Mutating a minibinder against a DUF3599 family protein

The target is a DUF3599 family protein from a Clostridiaceae bacterium.

Target sequence: MVSIPSLEVVRSSIRSLWTDTMTVEVMGSVEDPDTKITSSEPPRVVIHDAPCRISFETVSGATVDRWVRQEQVVKLFCDETLDIPPGSRITVTRQGMSTVYHRSGKPAIYPTHQEILLELEERHG

Starting binder: DLEELYKELLEFLDDFVKNVPSGSEEDPESEKEFNKFKSKFLKKMVPFAKKIAKLGSKKLKEMIIKELEKLMKHDNLRIAAMAKIFKNMLEAI

Predicted structure:
Amino acid sequence: MVSIPSLEVVRSSIRSLWTDTMTVEVMGSVEDPDTKITSSEPPRVVIHDAPCRISFETVSGATVDRWVRQEQVVKLFCDETLDIPPGSRITVTRQGMSTVYHRSGKPAIYPTHQEILLELEERHG
Amino acid sequence: DLEELYKELLEFLDDFVKNVPSGSEEDPESEKEFNKFKSKFLKKMVPFAKKIAKLGSKKLKEMIIKELEKLMKHDNLRIAAMAKIFKNMLEAI
């Protein structure tokens, strides 16, 4: 009998494609309320080597001068229960190669996964 | 008959690829749009899977799975995931 697959079958199928891993770090500073001095804290790893997959979407971009540029949007697919805070630094490893991103925008939460827009960390600083 | 069903499937898959939402990550309507799209395409997959099962053609089933495996390599994971789901549905019959 052929029927719409169960949620668990859909979830399992999607996750079978998650061949990347990620490590998520939170960056921050804290202000001492008594002295009003702000100090930076070292990066703190909040998620370590979690399964994920980078997805690329082509989106019609805004007009630049007289040309319409097609932009690629980079999204992270991962477990919907993970809490990835705003501004997190996300290092994604694919086939032994690591790329550093930052979370951009609000996660889209689905019953089977979440999708998070990523921005590549700038190399020049 | 087999050839016609295969052509209908290729058209369905082409339509799916062309119409998958490209999400605005900060727009709640974008999340609802993709949920509707997923539900619609899961429901459309069932009649195709039933037709393939009814015909019982091993060759047709293999041809369709091969097309889905190509889509599973797609850089857009929304597309790859749905192709994987359809492949798993076909393998279950």
């Amino acid at each position: 009998m052929v029927s719409i697959p169960s949620l668990e079958v859909v979830r399992s199928s999607i996750r079978s494609l998650w061949t990347d891993t990620m490590t998520v770090e939170v960056m921050g500073s804290v202000e001492d309320p008594d002295t009003k001095i702000t100090s930076s804290e070292p990066p703190r790893v909040v998620i370590h080597d979690a399964p994920c997959r980078i997805s690329f979407e082509t989106v019609s971009g805004a007009t630049v001068d007289r040309w319409v540029r097609q932009e690629q949007v980079v999204k992270l697919f991962c477990d919907e229960t993970l809490d990835i805070p705003p501004g997190s630094r996300i290092t994604v490893t694919r086939q032994g190669m690591s790329t550093v991103y930052h979370r951009s925008g609000k996660p889209a939460i689905y019953p089977t996964h979440q999708e998070i827009l990523l921005e590549l960390e700038e190399r020049h600083g | 008959d087999l050839e016609e069903l295969y052509k209908e499937l290729l058209e369905f898959l082409d339509d799916f690829v062309k119409n998958v939402p490209s999400g605005s990550e900060e727009d709640p309507e974008s999340e609802k749009e993709f949920n509707k799209f997923k539900s619609k395409f899961l429901k459309k997959m069932v009649p195709f899977a039933k037709k393939i099962a009814k015909l019982g053609s091993k060759k047709l089933k293999e041809m369709i799975i091969k097309e889905l495996e190509k889509l599973m390599k797609h850089d857009n994971l929304r597309i790859a995931a749905m192709a994987k789901i359809f492949k798993n549905m076909l393998e279950a019959i």

All structures and binding outcomes here are predictions from modeled interfaces, not measurements.

Trial 1. D75P changes a binder loop residue that rests against target F56 and hydrogen bonds to it, backbone to backbone. Predicted binding is about the same, so the starting design remains the incumbent. Proline keeps both interactions, suggesting that the aspartate's charge matters little.

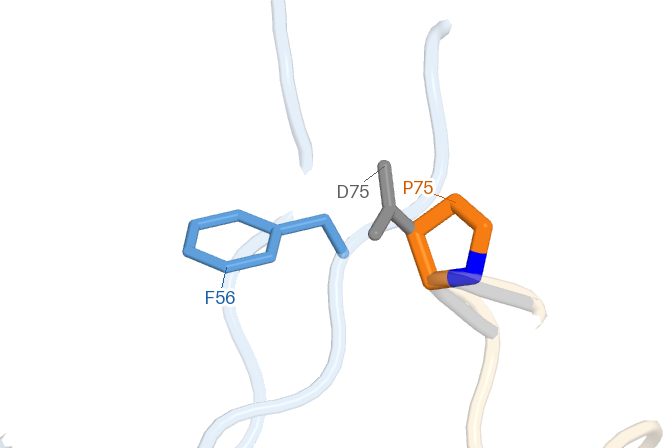
D75P beside target F56, with the old side chain gray, the new one orange and target residues blue. These views use one predicted model apiece and draw its polar contacts as dashes; only those that persist from model to model count as bonds in the text.

Trial 2. L42F alters a residue in the binder's second helix that touches target P5. The variant is predicted to bind more tightly and becomes the incumbent. Phenylalanine keeps P5 and also reaches target V10, so the larger ring probably covers this nonpolar patch better.

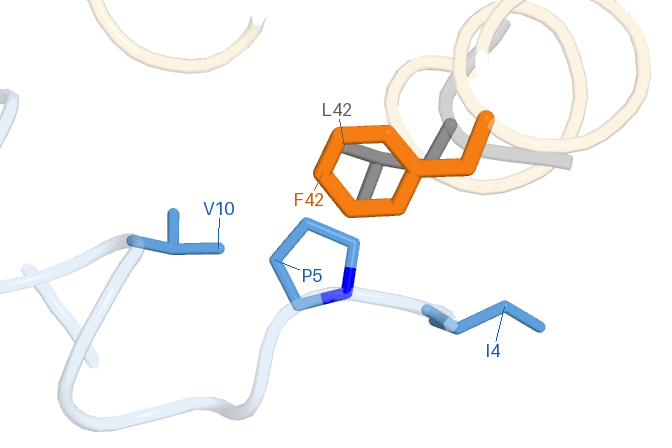
L42F with target I4, P5 and V10.

Trial 3. N76H replaces a binder loop residue that only grazes target S55, F56 and E57. This design is predicted to bind far more weakly and is dropped. Histidine settles against E57, while binder E33 loses a hydrogen bond to target Y110. The ring may crowd the loop, though the contacts hardly explain so large a loss.

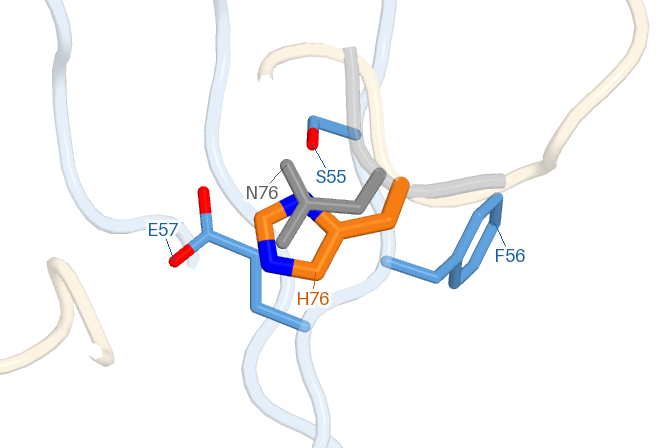
N76H with target S55, F56 and E57.

Trial 4. S22A+D75P changes two binder loops. In the incumbent, S22 hydrogen bonds to target E57 and K75, while D75 makes backbone bonds to target S55 and F56. The pair is predicted to bind much more weakly and is discarded. Alanine lacks the hydroxyl for serine's bonds, and proline retains only the F56 backbone bond. D75P was tolerated earlier, which casts suspicion on S22A, but that was before L42F.

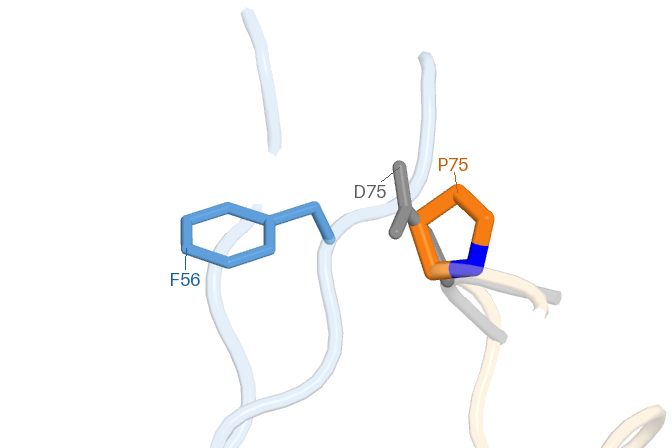
D75P next to target F56.

Trial 5. I85L+N88H lies in the binder's fourth helix, where I85 contacts target P5, V10 and S13, and N88 brushes S13. Predicted binding is far weaker, and the incumbent stays. Both new residues reach target V9, but binder M45 loses target P5. Altered side-chain shapes may disturb the fit, though neither mutation can be singled out.

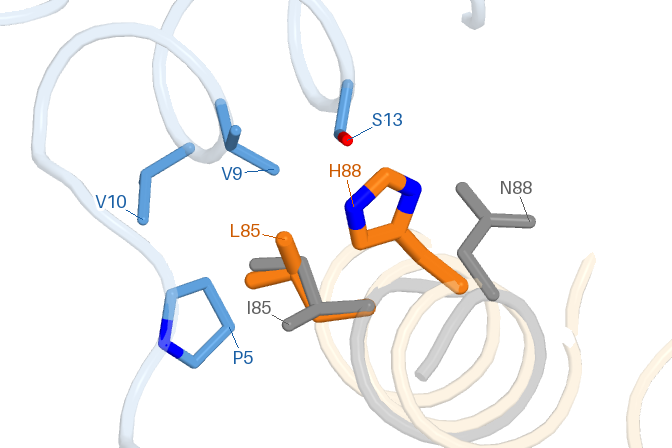
I85L+N88H with target P5, V9, V10 and S13.

Trial 6. L77V+R78A changes neighbors in the same helix. L77 sits against target L17, R53 and F77 and makes a backbone bond to S55; R78 touches target F77, hydrogen bonds to Y110 and forms a salt bridge with E115. The result is predicted to bind far more weakly and is rejected. Valine keeps the packing partners but not the S55 bond, alanine loses both polar links, and binder D75 lets go of target F56. Losing this cluster plausibly explains the drop.

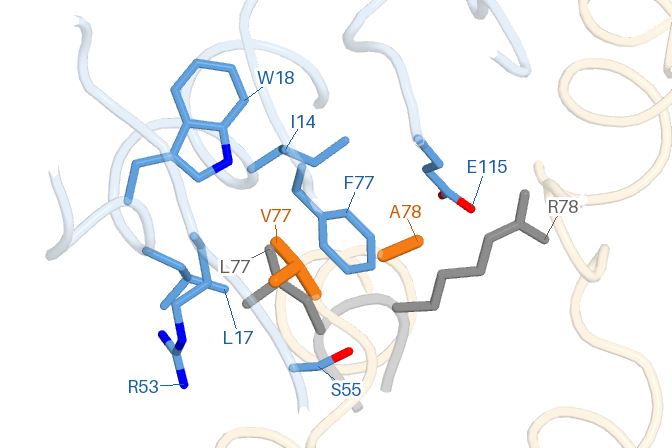
L77V+R78A with target L17, R53, S55, F77 and E115 among the surrounding residues.

Trial 7. E25Q+A49R changes binder E25, which has no consistent partner in the incumbent, and A49, which grazes target V2. The variant is predicted to bind more weakly and is set aside. Glutamine only skims target K106, and arginine finds no stable contact. Binder S30 and E33 also leave target Y110 as E31 and N35 take it up, so the cause is unclear.

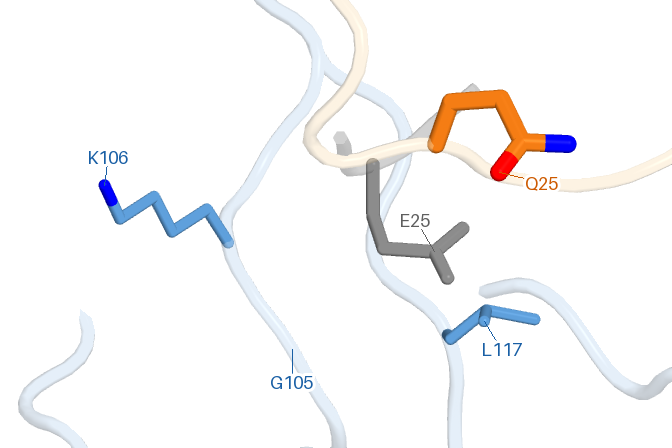
E25Q near target G105, K106 and L117.

Trial 8. E25D+E31Q pairs the same unengaged loop position with binder E31, which touches target P111. This combination is predicted to bind more tightly, making it the new incumbent. D25 hydrogen bonds to target Y110, despite lying near the like-charged E115, and Q31 lies against target A108 and Y110. Binder G23 also gains a backbone bond to target E57. The shorter acid and neutral amide may seat this region better, but their contributions cannot be separated.

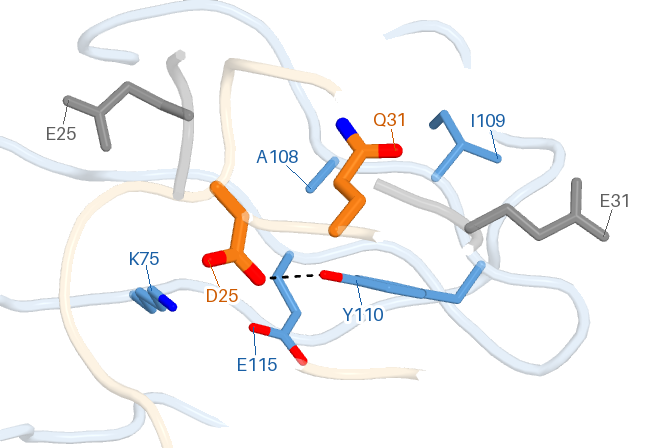
E31Q and E25D with target K75, A108, Y110 and E115, the old binder overlaid on the new pose.

Trial 9. L77H+A81Q changes the binder leucine lying against target L17, R53 and F77, plus an alanine touching target I14. Modeled binding is much weaker, so neither is kept. Histidine adds a hydrogen bond to target W18 and glutamine still touches I14, but the binder's S22–D25 loop loses its links to target E57 and Y110. An added bond may not repay putting polar groups on a largely nonpolar surface.

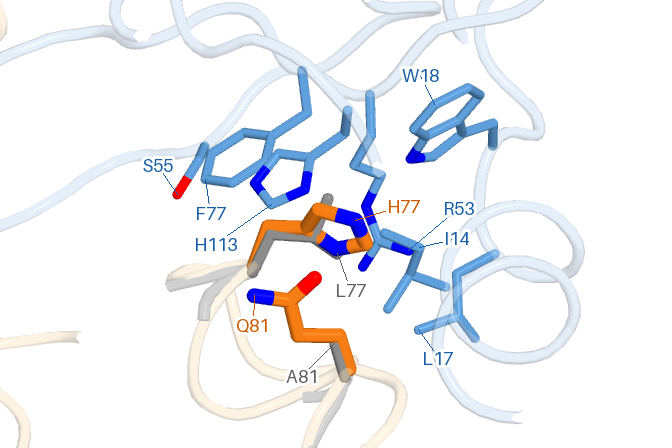
L77H+A81Q with target I14, L17, W18, R53 and F77.

Trial 10. I85N swaps the binder isoleucine that contacts target P5 and V10. It is predicted to bind far more weakly and is dropped. No reliable bound arrangement emerges, so there are no new contacts to inspect. An amide between these nonpolar residues would probably give up water without finding replacement hydrogen bonds.

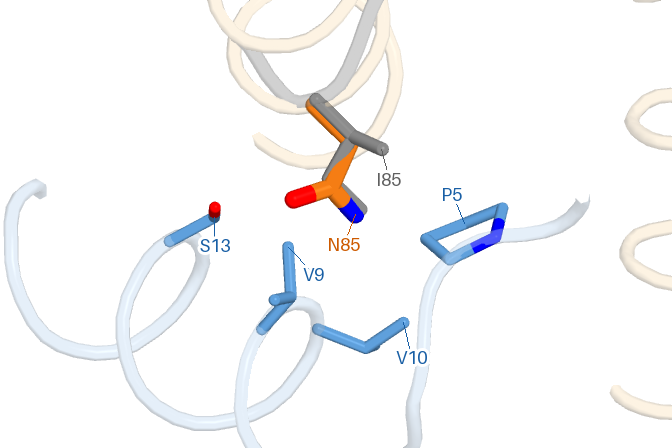
I85N with target P5, V9, V10 and S13, the variant overlaid on the earlier design's pose.

Trial 11. N35S shortens a second-helix binder residue that leans on target Y110. Predicted binding is essentially unchanged, and the incumbent stands. Serine scarcely reaches the tyrosine, while binder D25 gains a salt bridge to target K75. Either the asparagine contributes little or the new bridge compensates.

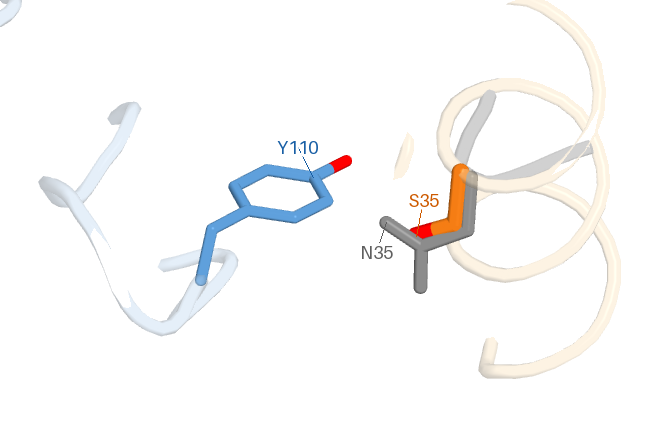
N35S beside target Y110.

Trial 12. N88T replaces the binder asparagine that now hydrogen bonds to target S13. The variant is predicted to bind about as tightly and is not adopted. Threonine makes only glancing contact with target V9 and S13. The lost bond seems dispensable, perhaps because water can substitute for it.

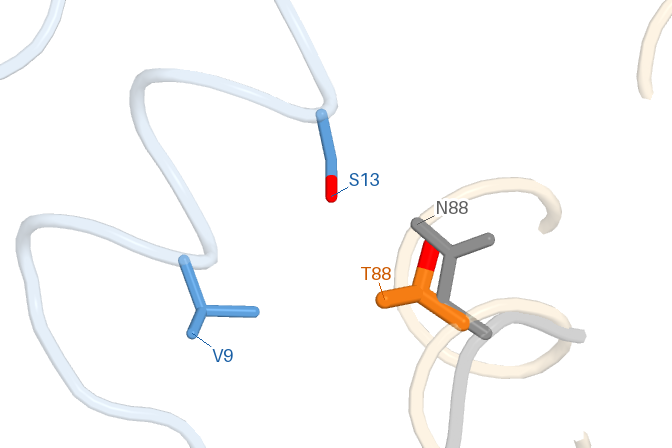
N88T with target V9 and S13.

Trial 13. K50N+A81Q changes binder residues touching target V2 and I14, respectively. Predicted binding stays level, leaving the incumbent in place. Asparagine keeps V2 and hydrogen bonds to its backbone, while glutamine stays on I14. Unless the mutations offset each other, position 81 accepts glutamine, which points toward L77H as the likelier problem in trial 9.

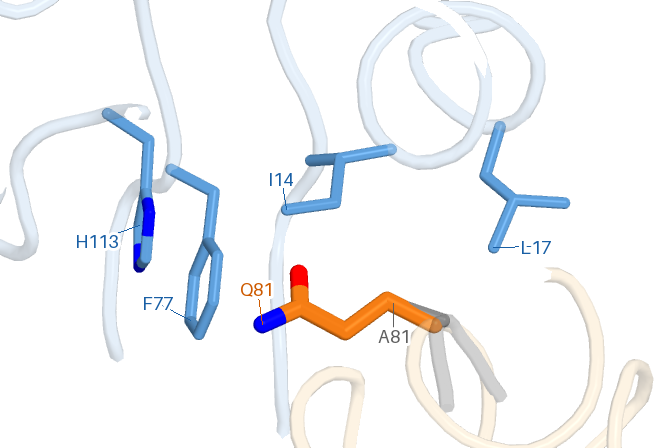
A81Q with target I14, L17, F77 and H113.

Trial 14. E26K+A80T reverses the charge of a binder loop residue touching target G105 and enlarges an alanine that grazes target L17. The pair is predicted to bind far more weakly and is discarded. The model gives no trustworthy placement. Lysine might be repelled by nearby target K106, or branched threonine might fit poorly in the helix; both are conjectures.

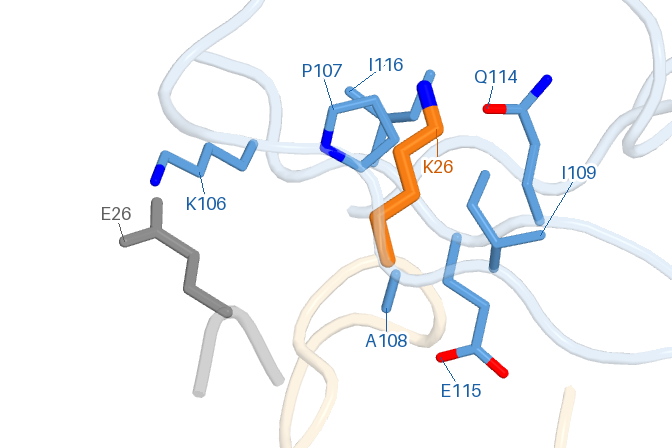
E26K with target K106, A108 and E115 among the surrounding residues, the variant overlaid on the earlier design's pose.

Trial 15. E26A+F34L trims the binder residues contacting target G105 and Y110, respectively. Weaker binding is predicted, and the incumbent is retained. Alanine touches target K106 and leucine still meets Y110, but binder D25 and N35 lose that tyrosine, and Q31 loses target A108. Removing the acid, the ring or both may loosen this cluster.

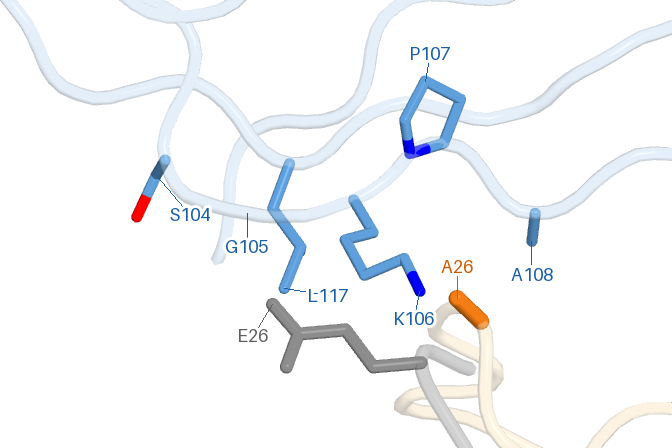
E26A near target G105, K106, A108 and L117.

Trial 16. M45P+L77T changes binder M45, which rests on target P5, and L77, which contacts target L17, R53 and F77. This design is predicted to bind much more weakly and is rejected. The binder shifts position, proline loses P5, and threonine trades L17 for a hydrogen bond to the backbone of target I54. Proline may distort the second helix, while threonine offers less nonpolar surface; either could contribute.

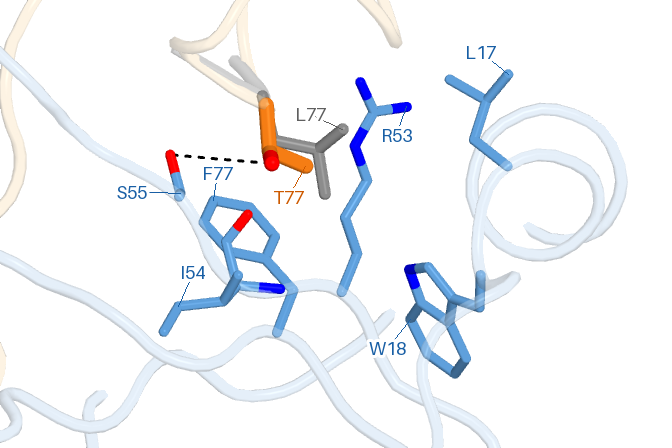
L77T with target L17, W18, R53, I54, S55 and F77.

Trial 17. N76G removes the side chain from a binder residue whose backbone now hydrogen bonds to that of target F56. The variant is predicted to bind more weakly and is not kept. Glycine loses that bond, and binder G23 and D25 lose theirs to target E57 and Y110. Since histidine also fared poorly, asparagine may support a loop shape that neither a bulkier nor a more flexible residue preserves.

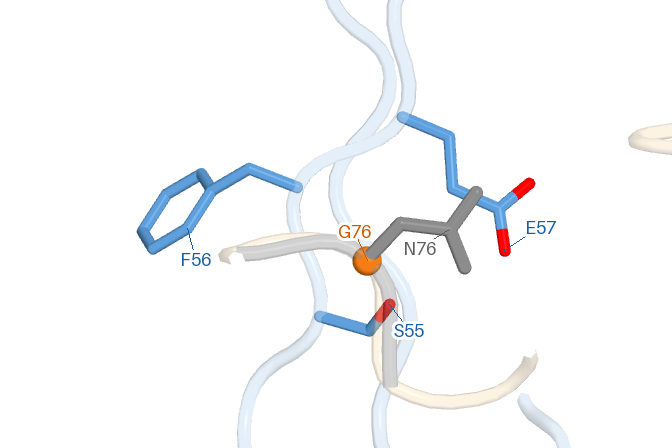
N76G with target S55, F56 and E57.

Trial 18. F34N+D75F changes the binder ring lying on target Y110 and the aspartate paired with target F56. Predicted binding is far weaker, so the incumbent stays. Asparagine hydrogen bonds to Y110, but binder R78 no longer does; F75 keeps F56 and adds a backbone bond to target S55. Both variants lacking binder F34 fared worse, hinting that its ring matters, although neither isolates it.

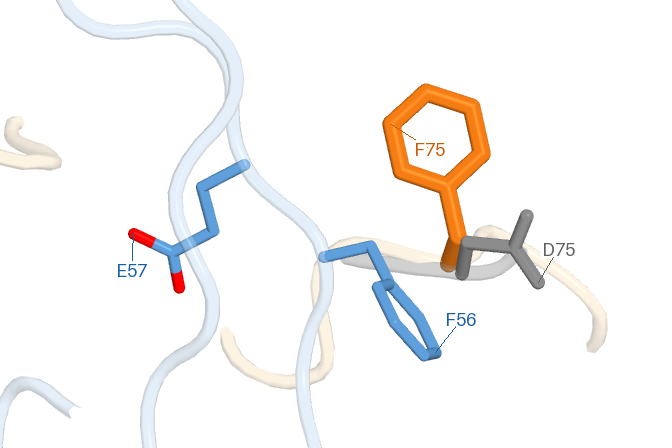
D75F with target F56 and E57.

Trial 19. L77D puts an acid in place of the binder leucine nestled against target L17, R53 and F77. It is predicted to bind far more weakly and is dropped. No dependable bound structure results. Despite the nearby arginine, burying a charge beside L17 and F77 is probably too costly. Every variant replacing this leucine fared badly, and this one isolates the position.

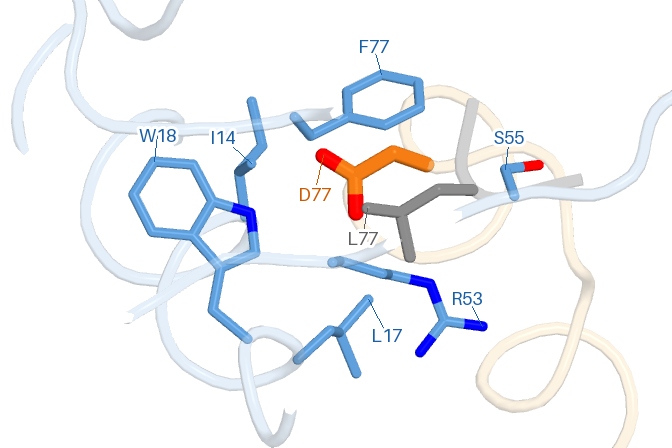
L77D with target I14, L17, W18, R53, S55 and F77.

The best design overall is the one from trial 8, carrying E25D+E31Q+L42F. It is predicted to bind far more tightly than the starting binder, and its interface is modeled with confidence.

Final binder: DLEELYKELLEFLDDFVKNVPSGSDEDPESQKEFNKFKSKFFKKMVPFAKKIAKLGSKKLKEMIIKELEKLMKHDNLRIAAMAKIFKNMLEAI

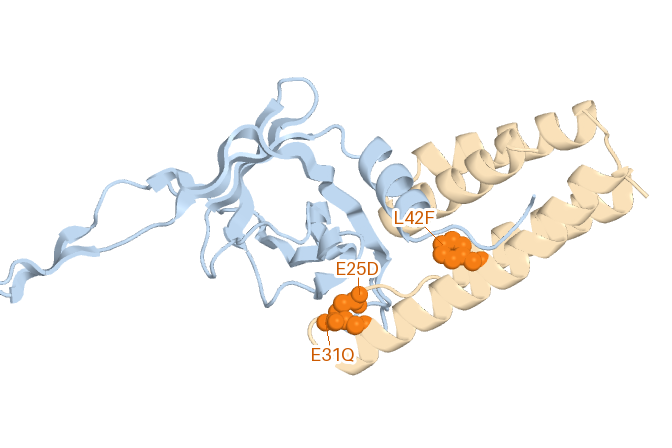
The final complex, with the target pale blue, the binder pale orange and side chains that differ from the start as orange spheres.

For this target, the predictions favor nonpolar side chains at two sites: binder L77 against target L17, F77 and R53, and binder F42 and I85 over target P5 and V10. Between the helices, they favor asparagine at binder position 76 and backbone pairing with target F56.

Around target Y110, the favored arrangement combines binder D25, Q31 and F34 with R78, whose positive charge also pairs with target E115. The evidence for each of these comes only from combined mutations. Binder positions 35 and 88 tolerate small polar substitutes, and 50 and 81 appear to accept amides.

The predictions argue against a charge at binder position 77, a polar residue at 85, and histidine or glycine at 76. More tentatively, they discourage shrinking L77 or making it polar, removing the acid at 26, and putting proline in the second helix. Extra hydrogen bonds alone do not ensure tighter predicted binding, particularly when they come at the expense of nonpolar packing.